# Refining a minibinder against a Shouchella clausii GTP-binding protein

The target was a GTP-binding protein from Shouchella clausii, possibly a single domain of it.

Target sequence: MSEPLVVCIEKPSGVGAAVEWIGEKGNPFYATLGFRIKPGPEGSGLSYQLEAELGSLPPAFQRAVHDTCRVVLQEGLKGWAVEDIIVTLTHTGYWSPVSTARDFRGLAPLVLMEALRQAGTSVYEPLERIEVIVPERFLSTLLSRIVQLGGNVLEPAFHQAGVLIKGTIPVRTATRLKSSIHALSGGEGILISKPGGYERVAGKAPTKERRQLNPLERTNYLMRFSHTM

The starting binder, 88 residues long: NKEKEVYKWARERAKKPVLILISALENGDYGDTGYTAEELLEILKEAYEQYKYYAAKLGDDLSEEVLEDIKYFEKKIKELEKKIKENQ

Predicted starting complex, target first:
């Protein structure tokens, strides 16, 4: 039985920052944007902030930047959605009446992904929280199998009705445990599982194929605009 | 050749702010911008330098229309620079 498709997430590893200035030769958009990125609290998702002393953009430009950042972060450096990240808008600028919301939508991906590249990311795989109840004679077998499948277990609890094993196991391997519990426990085992958060991937991190053009590949990204004015 | 296509797009896009700012400065139509004439002139110069940058990247692909635009922009910017400097 093949392993199921696993949806990972990315989280920033450190601090990153980038700025592009309106009028600079390499910036074809009539916008200044600067971002600072740092890790956010676990489970916080996206926290989007404005620098305290930052001058205002017209509301349409502000909305364009924020909405674009949300979309960009659906595909991080490894192609996974980026979570638990604080994005601070640190620089803004525009030329009235030249600038439009399209300038901000076009520029934000370039600057944000560069800031993310500077920060770096780590990939996290989903876990299941498991509880296994078996007769004591099967304890060693179940512990070995759970560890073999990449799981972590807590101290077993001994009861009159058997042994309770609590722990976590990667979603990647959870189906194999579920399909083998009956055989491993002589038909007497019970497995209960539910979502159990995320854990950083050890070793080589999986990647996901991007749906959108990669802003870090600047020329390819900019080609999307070659047919617009 | 993807890079040239991007530069063609960027050059044509850069033409708009140059034209808009020349018109605004010539007609005095910038009071709502919050900029002084001097500040707008510096923005115009930056926009024009950006236009020239993209045009230079295209090298042998420059059309006579682009060369005429450069001549026109140079003339207009010199006229505006002189006018604004004399009003200081």
């Amino acid at each position: 039985m093949s392993e199921p498709l696993v949806v990972c997430i990315e989280k920033p590893s450190g601090v990153g920052a980038a700025v592009e200035w309106i009028g600079e030769k390499g910036n074809p958009f009539y916008a200044t944007l600067g971002f600072r990125i740092k890790p956010g609290p676990e489970g916080s998702g996206l926290s989007y902030q404005l620098e305290a002393e930052l001058g205002s953009l017209p509301p349409a430009f502000q909305r364009a930047v924020h909405d674009t950042c949300r979309v960009v972060l659906q595909e991080g450096l490894k192609g996974w959605a980026v979570e638990d990240i604080i994005v601070t808008l640190t620089h803004t600028g525009y030329w009235s009446p030249v600038s439009t919301a399209r300038d901000f939508r076009g520029l934000a991906p370039l600057v944000l992904m560069e800031a993310l590249r500077q920060a770096g990311t780590s990939v996290y795989e989903p876990l299941e929280r498991i509880e296994v109840i078996v007769p004591e004679r099967f304890l060693s077998t179940l512990l070995s199998r759970i560890v073999q499948l990449g799981g972590n277990v807590l101290e077993p609890a001994f009861h009159q009705a058997g042994v309770l094993i609590k722990g976590t196991i990667p979603v990647r391997t959870a189906t194999r445990l579920k399909s083998s519990i009956h055989a491993l426990s002589g038909g007497e085992g019970i497995l209960i599982s539910k979502p159990g958060g995320y854990e950083r991937v050890a070793g080589k991190a999986p990647t996901k194929e991007r749906r959108q053009l990669n802003p870090l590949e600047r020329t390819n990204y900019l080609m999307r605009f070659s047919h617009t004015m | 050749n993807k890079e040239k296509e991007v530069y063609k797009w960027a050059r044509e896009r850069a033409k708009k702010p140059v034209l808009i700012l020349i018109s605004a400065l010539e007609n005095g139509d910038y009071g709502d911008t919050g900029y002084t004439a001097e500040e707008l002139l510096e923005i115009l110069k930056e926009a024009y330098e950006q236009y020239k940058y993209y045009a230079a990247k295209l090298g042998d692909d420059l059309s006579e229309e682009v060369l005429e635009d450069i001549k026109y922009f140079e003339k207009k910017i010199k006229e505006l620079e002189k006018k604004i400097k004399e009003n200081q």

The site consisted mostly of target loops, spanning I22 to Y30 and Y94 to V98, together with helical residues at D103 and from T219 to S226. The binder faced it with its first two helices and the loop between them.

All structures and binding outcomes here were predicted from a computer model and its interface score, not measured. Each design made one or two swaps in the template, the best binder up to that point, and was compared with it.

## 1. E12Q and Y72E

Binder E12, in helix 1, and Y72, in helix 3, had no steady contact with the target. With both swapped, the design outperformed the starting binder in silico and became the template.

Neither new residue made steady contact, and binder Y35 lost its hydrogen bond to the backbone of target Y94. The contacts did not explain the gain, and neither swap could be credited alone.

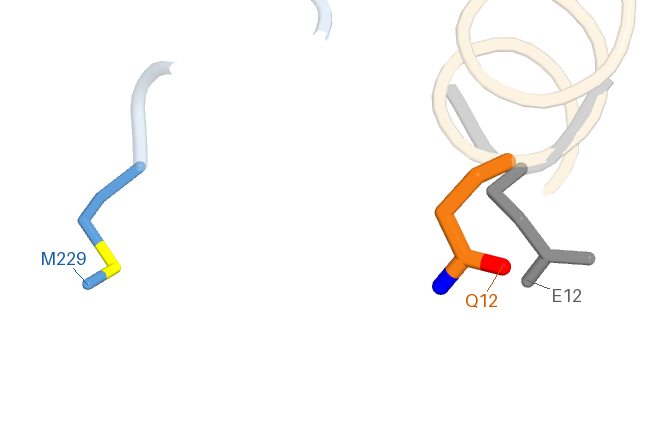
E12Q near target M229, with the old side chain in gray, the new one in orange and the target in blue. Only one of the repeated predictions is pictured each time, with dashes for its possible hydrogen bonds; the text follows the consensus of the predictions, so the two can differ.

## 2. Y54M

In helix 2, binder Y54 hydrogen-bonded to the backbone of target K25 and rested against target P28. Methionine made the modelled interaction weaker, so the template stood.

M54 still reached P28, but the hydrogen bond was gone. Methionine has no hydroxyl, so it probably replaced only the nonpolar part of tyrosine's role.

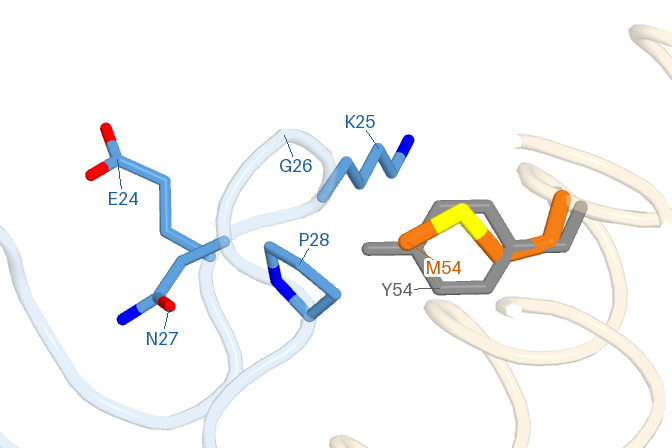
Y54M beside target K25, G26, N27 and P28.

## 3. K2A and Q50R

Binder K2, in helix 1, hydrogen-bonded to target N220 and lay against M223. Binder Q50, in helix 2, touched target G23 and hydrogen-bonded to the backbone of E24 and N27. The double swap was far inferior by the score and was dropped.

The model could no longer place the binder reliably. Changing polar contacts on both helices may have been too disruptive, but the effects could not be separated.

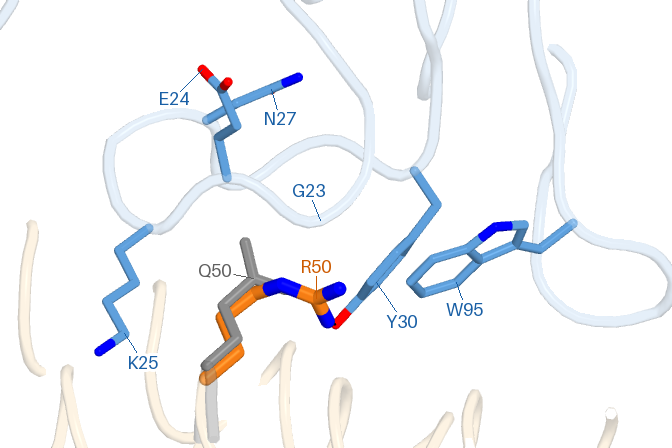
Q50R with target G23, E24, N27 and Y30.

## 4. R13Q

Binder R13, in helix 1, formed a salt bridge with target D103, hydrogen-bonded to the backbone of P28, and met Y30 through both packing and a backbone hydrogen bond. The glutamine design underperformed in silico and was set aside.

Q13 only grazed target Y30. Elsewhere, binder Y35 regained its hydrogen bond while binder Y54 lost its own. Shorter and uncharged, glutamine presumably could not span the target backbone and the acidic D103 as arginine had.

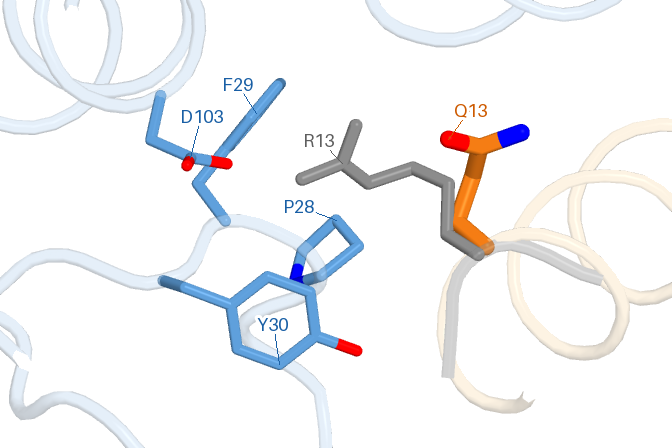
R13Q among target P28, F29, Y30 and D103.

## 5. K2R and E3S

At the start of helix 1, binder K2 contacted target N220 and M223, while binder E3 brushed target T219. The modelled interface deteriorated, leaving the template unchanged.

R2 kept the hydrogen bond to N220 but not the packing on M223, and S3 remained marginal. Binder Y35 gained contacts with target Y94 and S96. The lost methionine contact may have mattered, though neither swap was isolated.

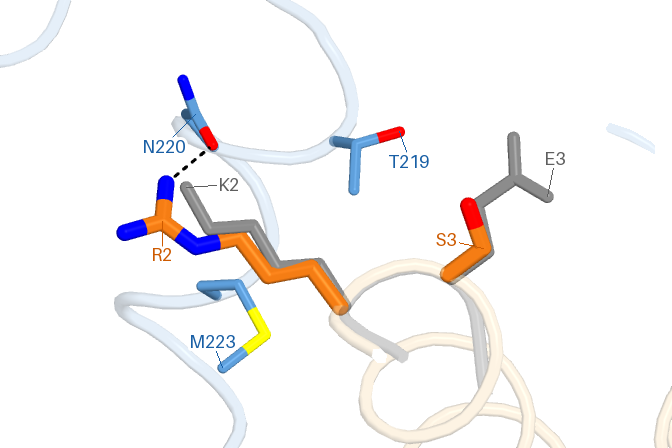
K2R and E3S near target T219, N220 and M223.

## 6. E3I and E46Y

Binder E3 made only light contact with target T219, whereas binder E46, in helix 2, lay against target G23 and W95. This pair was inferior by the score and was not kept.

I3 settled against T219, and Y46 retained W95 but lost G23. That loss, or the removal of two negative charges, might have outweighed the added packing.

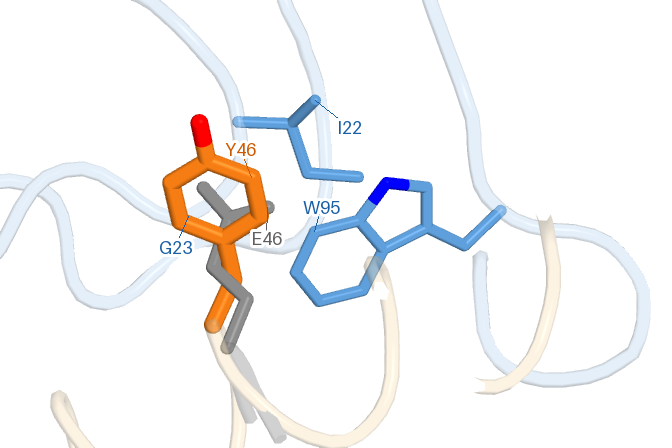
E46Y beside target I22, G23 and W95.

## 7. N1S and Q50E

Binder N1, at the chain's tip, had no steady target contact, while binder Q50 hydrogen-bonded to the backbone of target E24 and N27. The modelled interaction became much weaker, and both swaps were discarded.

S1 stayed out of contact. E50 merely skimmed the target loop, and binder Y54 lost its hydrogen bond too. Glutamate resembles glutamine in shape but cannot donate hydrogen bonds to backbone carbonyls, making Q50E the likelier cause.

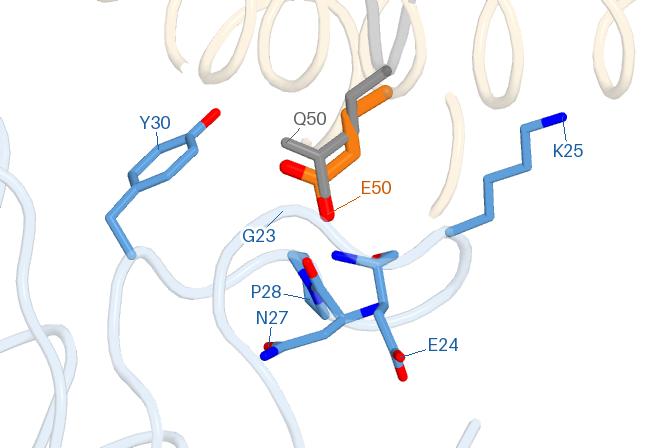
Q50E facing target G23, E24, N27, P28 and Y30.

## 8. A14T

Binder A14, in helix 1, shared a backbone hydrogen bond with target Y30. With threonine there, the design underperformed by a wide margin in silico, and alanine stayed.

T14 scarcely reached Y30, and binder Y54 slipped off target P28. A backbone contact requires a close approach, which the branched threonine probably obstructed.

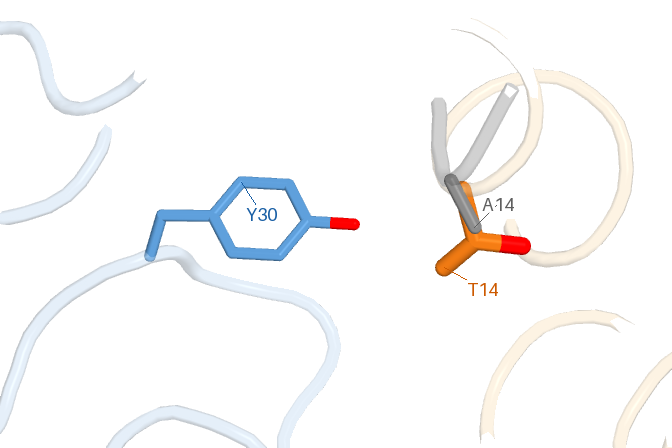
A14T next to target Y30.

## 9. Q50Y

Tyrosine replaced binder Q50, which had touched target G23 and bonded to the backbone of E24 and N27. The modelled interface deteriorated sharply, so the template was retained.

Y50 kept the bond to N27 and pressed against target N27, P28 and Y30, but lost G23 and E24. Binder Y54 also lost its hold on target K25 and P28. The bulky ring seemed to gain its packing at the expense of the surrounding fit.

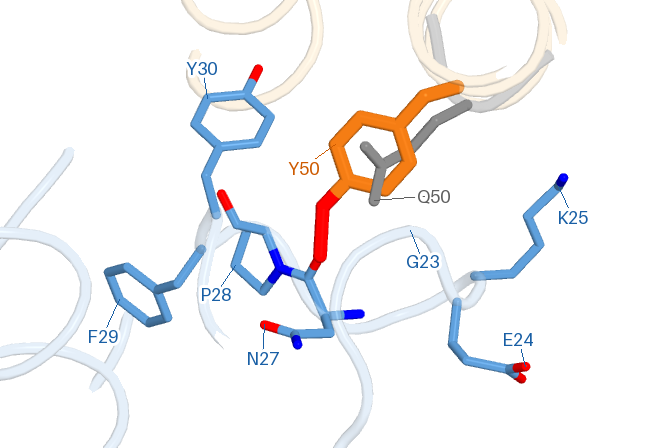
Q50Y with target G23, E24, N27, P28 and Y30.

## 10. P17I

Binder P17, within helix 1, nestled against target Y30 and V98. Isoleucine proved inferior by the score and was not adopted.

I17 touched the same residues. Binder K16 gained packing on target M229 and binder Q50 a hydrogen bond to target Y30, but binder Y54 lost its bond to target K25. The larger side chain may have nudged the binder out of its preferred position.

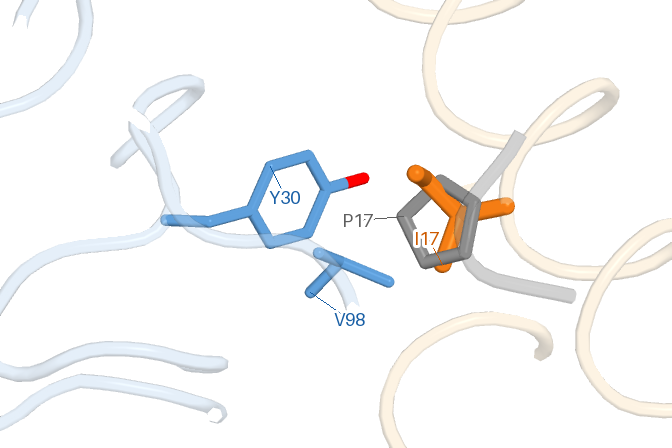
P17I against target Y30 and V98.

## 11. K2R and R13F

Both swaps fell in helix 1, where binder K2 met target N220 and M223, and binder R13 engaged target P28, Y30 and D103. The modelled interaction got far weaker, and the pair was rejected.

No dependable binding arrangement emerged. Phenylalanine can supply neither a salt bridge nor side-chain hydrogen bonds, so R13F was the stronger suspect, although K2R may have contributed.

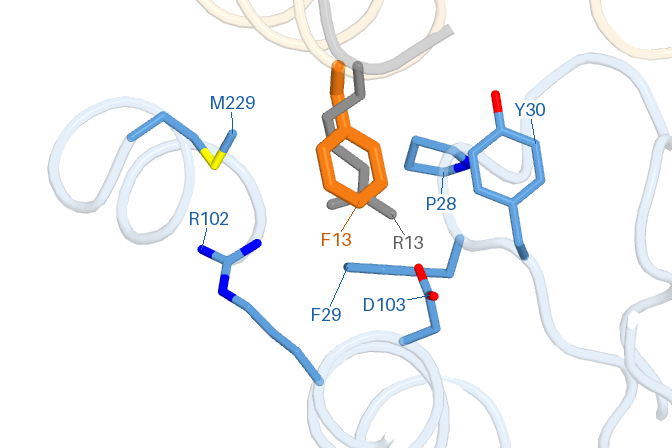
R13F near target P28, F29, Y30 and D103.

## 12. A10S and I20V

In helix 1, binder A10 grazed target P28 and binder I20 packed against target P97. The design underperformed in silico and did not replace the template.

S10 remained a light contact, while V20 drew back from P97. Binder Y35 picked up target Y94 and S96. Valine is one carbon smaller than isoleucine and may have fallen short of the proline ring, but an effect of serine could not be excluded.

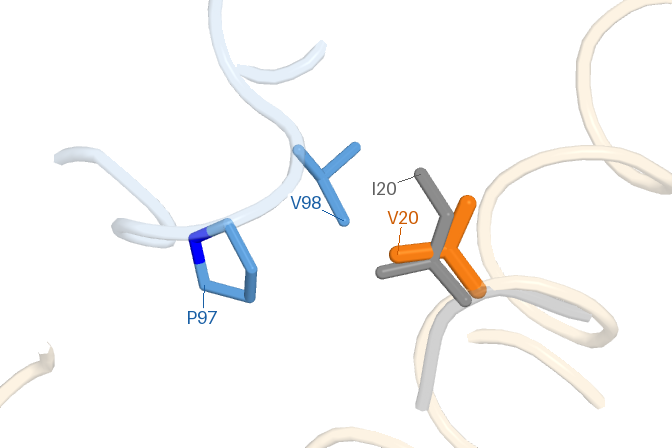
I20V beside target P97 and V98.

## 13. V6S

Binder V6, in helix 1, sat against target L222 and M223. Serine was far inferior by the score, so valine remained.

The predicted placement of the binder became unreliable. A small polar side chain probably left this hydrophobic patch poorly covered, suggesting that valine had helped anchor the helix.

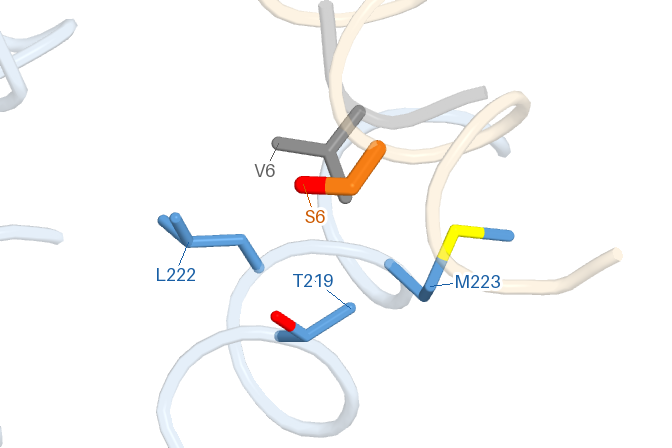
V6S facing target T219, L222 and M223.

## 14. E49R

Binder E49, in helix 2, just brushed target K25. Reversing its charge made the modelled interface deteriorate, and the swap was dropped.

R49 had no steady target contact, and binder Y54 lost its hydrogen bond to K25. Glutamate may have offered a loose attraction to that lysine, which arginine would have turned into repulsion.

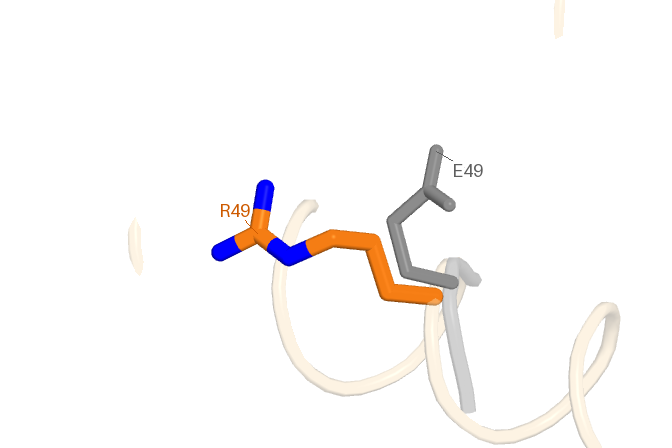
E49R, with no target residue close enough to be drawn.

## 15. A47L and Y53N

In helix 2, binder A47 lightly touched target W95, and binder Y53 lay along target K25. Together the swaps underperformed heavily in silico and were discarded.

L47 packed against target Y30 and W95, N53 still met K25, and binder L21 gained target P97. These added contacts did not explain the decline. Crowding by leucine and the loss of tyrosine's broad ring were both possible causes.

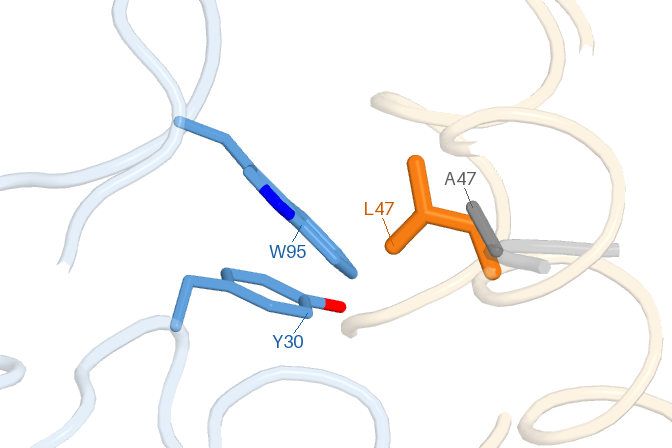
A47L near target Y30 and W95.

## 16. Q50E and Y54W

Binder Q50 bonded to the backbone of target E24 and N27, while binder Y54 bonded to that of target K25 and touched P28. The modelled interaction weakened greatly, and the template held.

E50 only skirted the loop, and W54 rested on target G26 and P28 without a hydrogen bond. As in design 7, losing these backbone bonds was a plausible cause, though each swap's share was unknown.

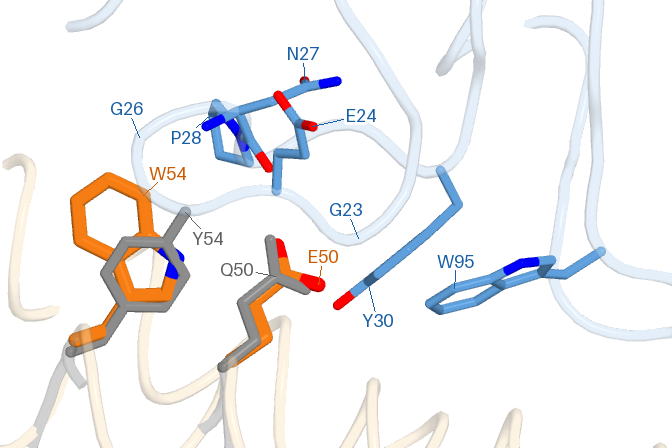
Q50E and Y54W along target E24, G26, N27 and P28.

## 17. P17A

Alanine replaced binder P17, the helix 1 residue lying against target Y30 and V98. The modelled interface improved, and this design became the template.

A17 kept both contacts. In the binder's loop, T33 gained packing on target S96, and Y35 recovered its bond to the backbone of target Y94. Alanine suits a helix better than proline and is less bulky than isoleucine, so it may have let the helix settle without crowding.

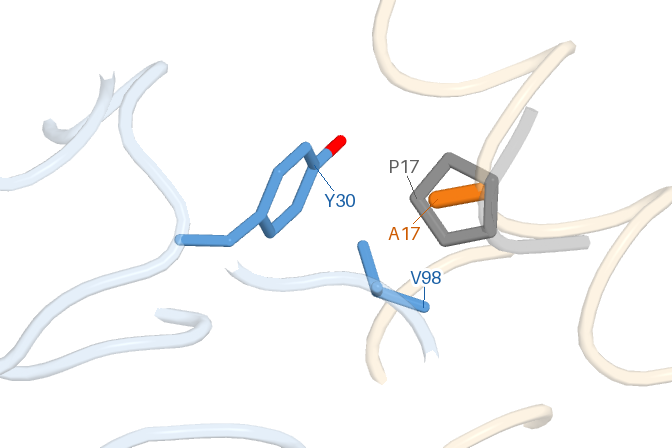
P17A against target Y30 and V98.

## 18. Q50R

In the new template, binder Q50 still touched target G23 and bonded to the backbone of E24 and N27. Arginine was inferior by the score, so glutamine was kept.

R50 retained only the G23 contact. Arginine can donate hydrogen bonds, but it was probably too long to line up with this loop. The milder decline than in design 3 hinted that K2A had added to that loss, although the templates differed.

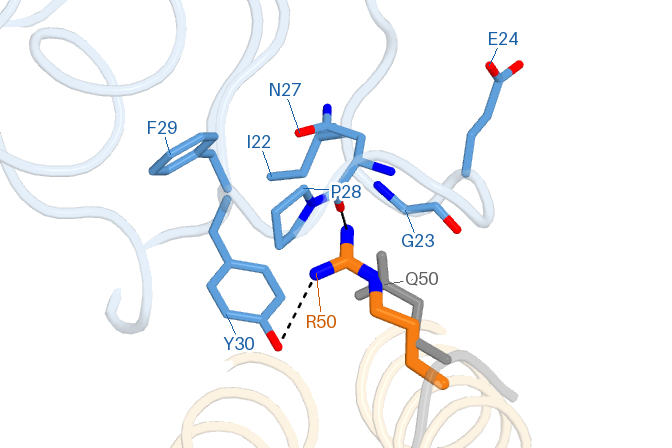
Q50R with target G23, E24, N27 and Y30.

## The final design and what the target favored

Design 17 was the best overall, carrying E12Q, Y72E and P17A. It far outperformed the starting binder in silico, and its interface was predicted with confidence.

Final sequence: NKEKEVYKWARQRAKKAVLILISALENGDYGDTGYTAEELLEILKEAYEQYKYYAAKLGDDLSEEVLEDIKEFEKKIKELEKKIKENQ

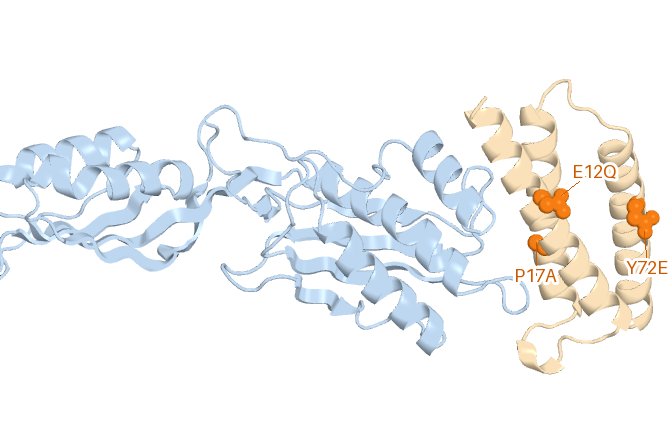
The final complex, with the target in pale blue, the binder in pale orange and the side chains changed from the start as orange spheres.

Along binder helix 1, the predictions favored a hydrophobic V6 against target L222 and M223, and a long, positive R13 reaching target P28, Y30 and D103. Near target Y30, they favored alanine at binder positions 14 and 17. Paired swaps gave more tentative support for keeping binder K2 and I20. Binder W9, which covered target P28, F29, F225, S226 and M229, was never varied, so its importance was untested.

Along helix 2, the predictions favored side chains that hydrogen-bonded to the target's loop backbone: glutamine at binder position 50 for target E24 and N27, and tyrosine at position 54 for target K25. At binder position 49, near that lysine, glutamate was preferred to arginine.

The changes to avoid, by these predictions, were serine at binder position 6, loss of the arginine at 13, branched side chains at 14 and 17, and charged or bulky replacements at 50. Extra packing did not rescue designs that gave up hydrogen bonds to the target's loop backbone.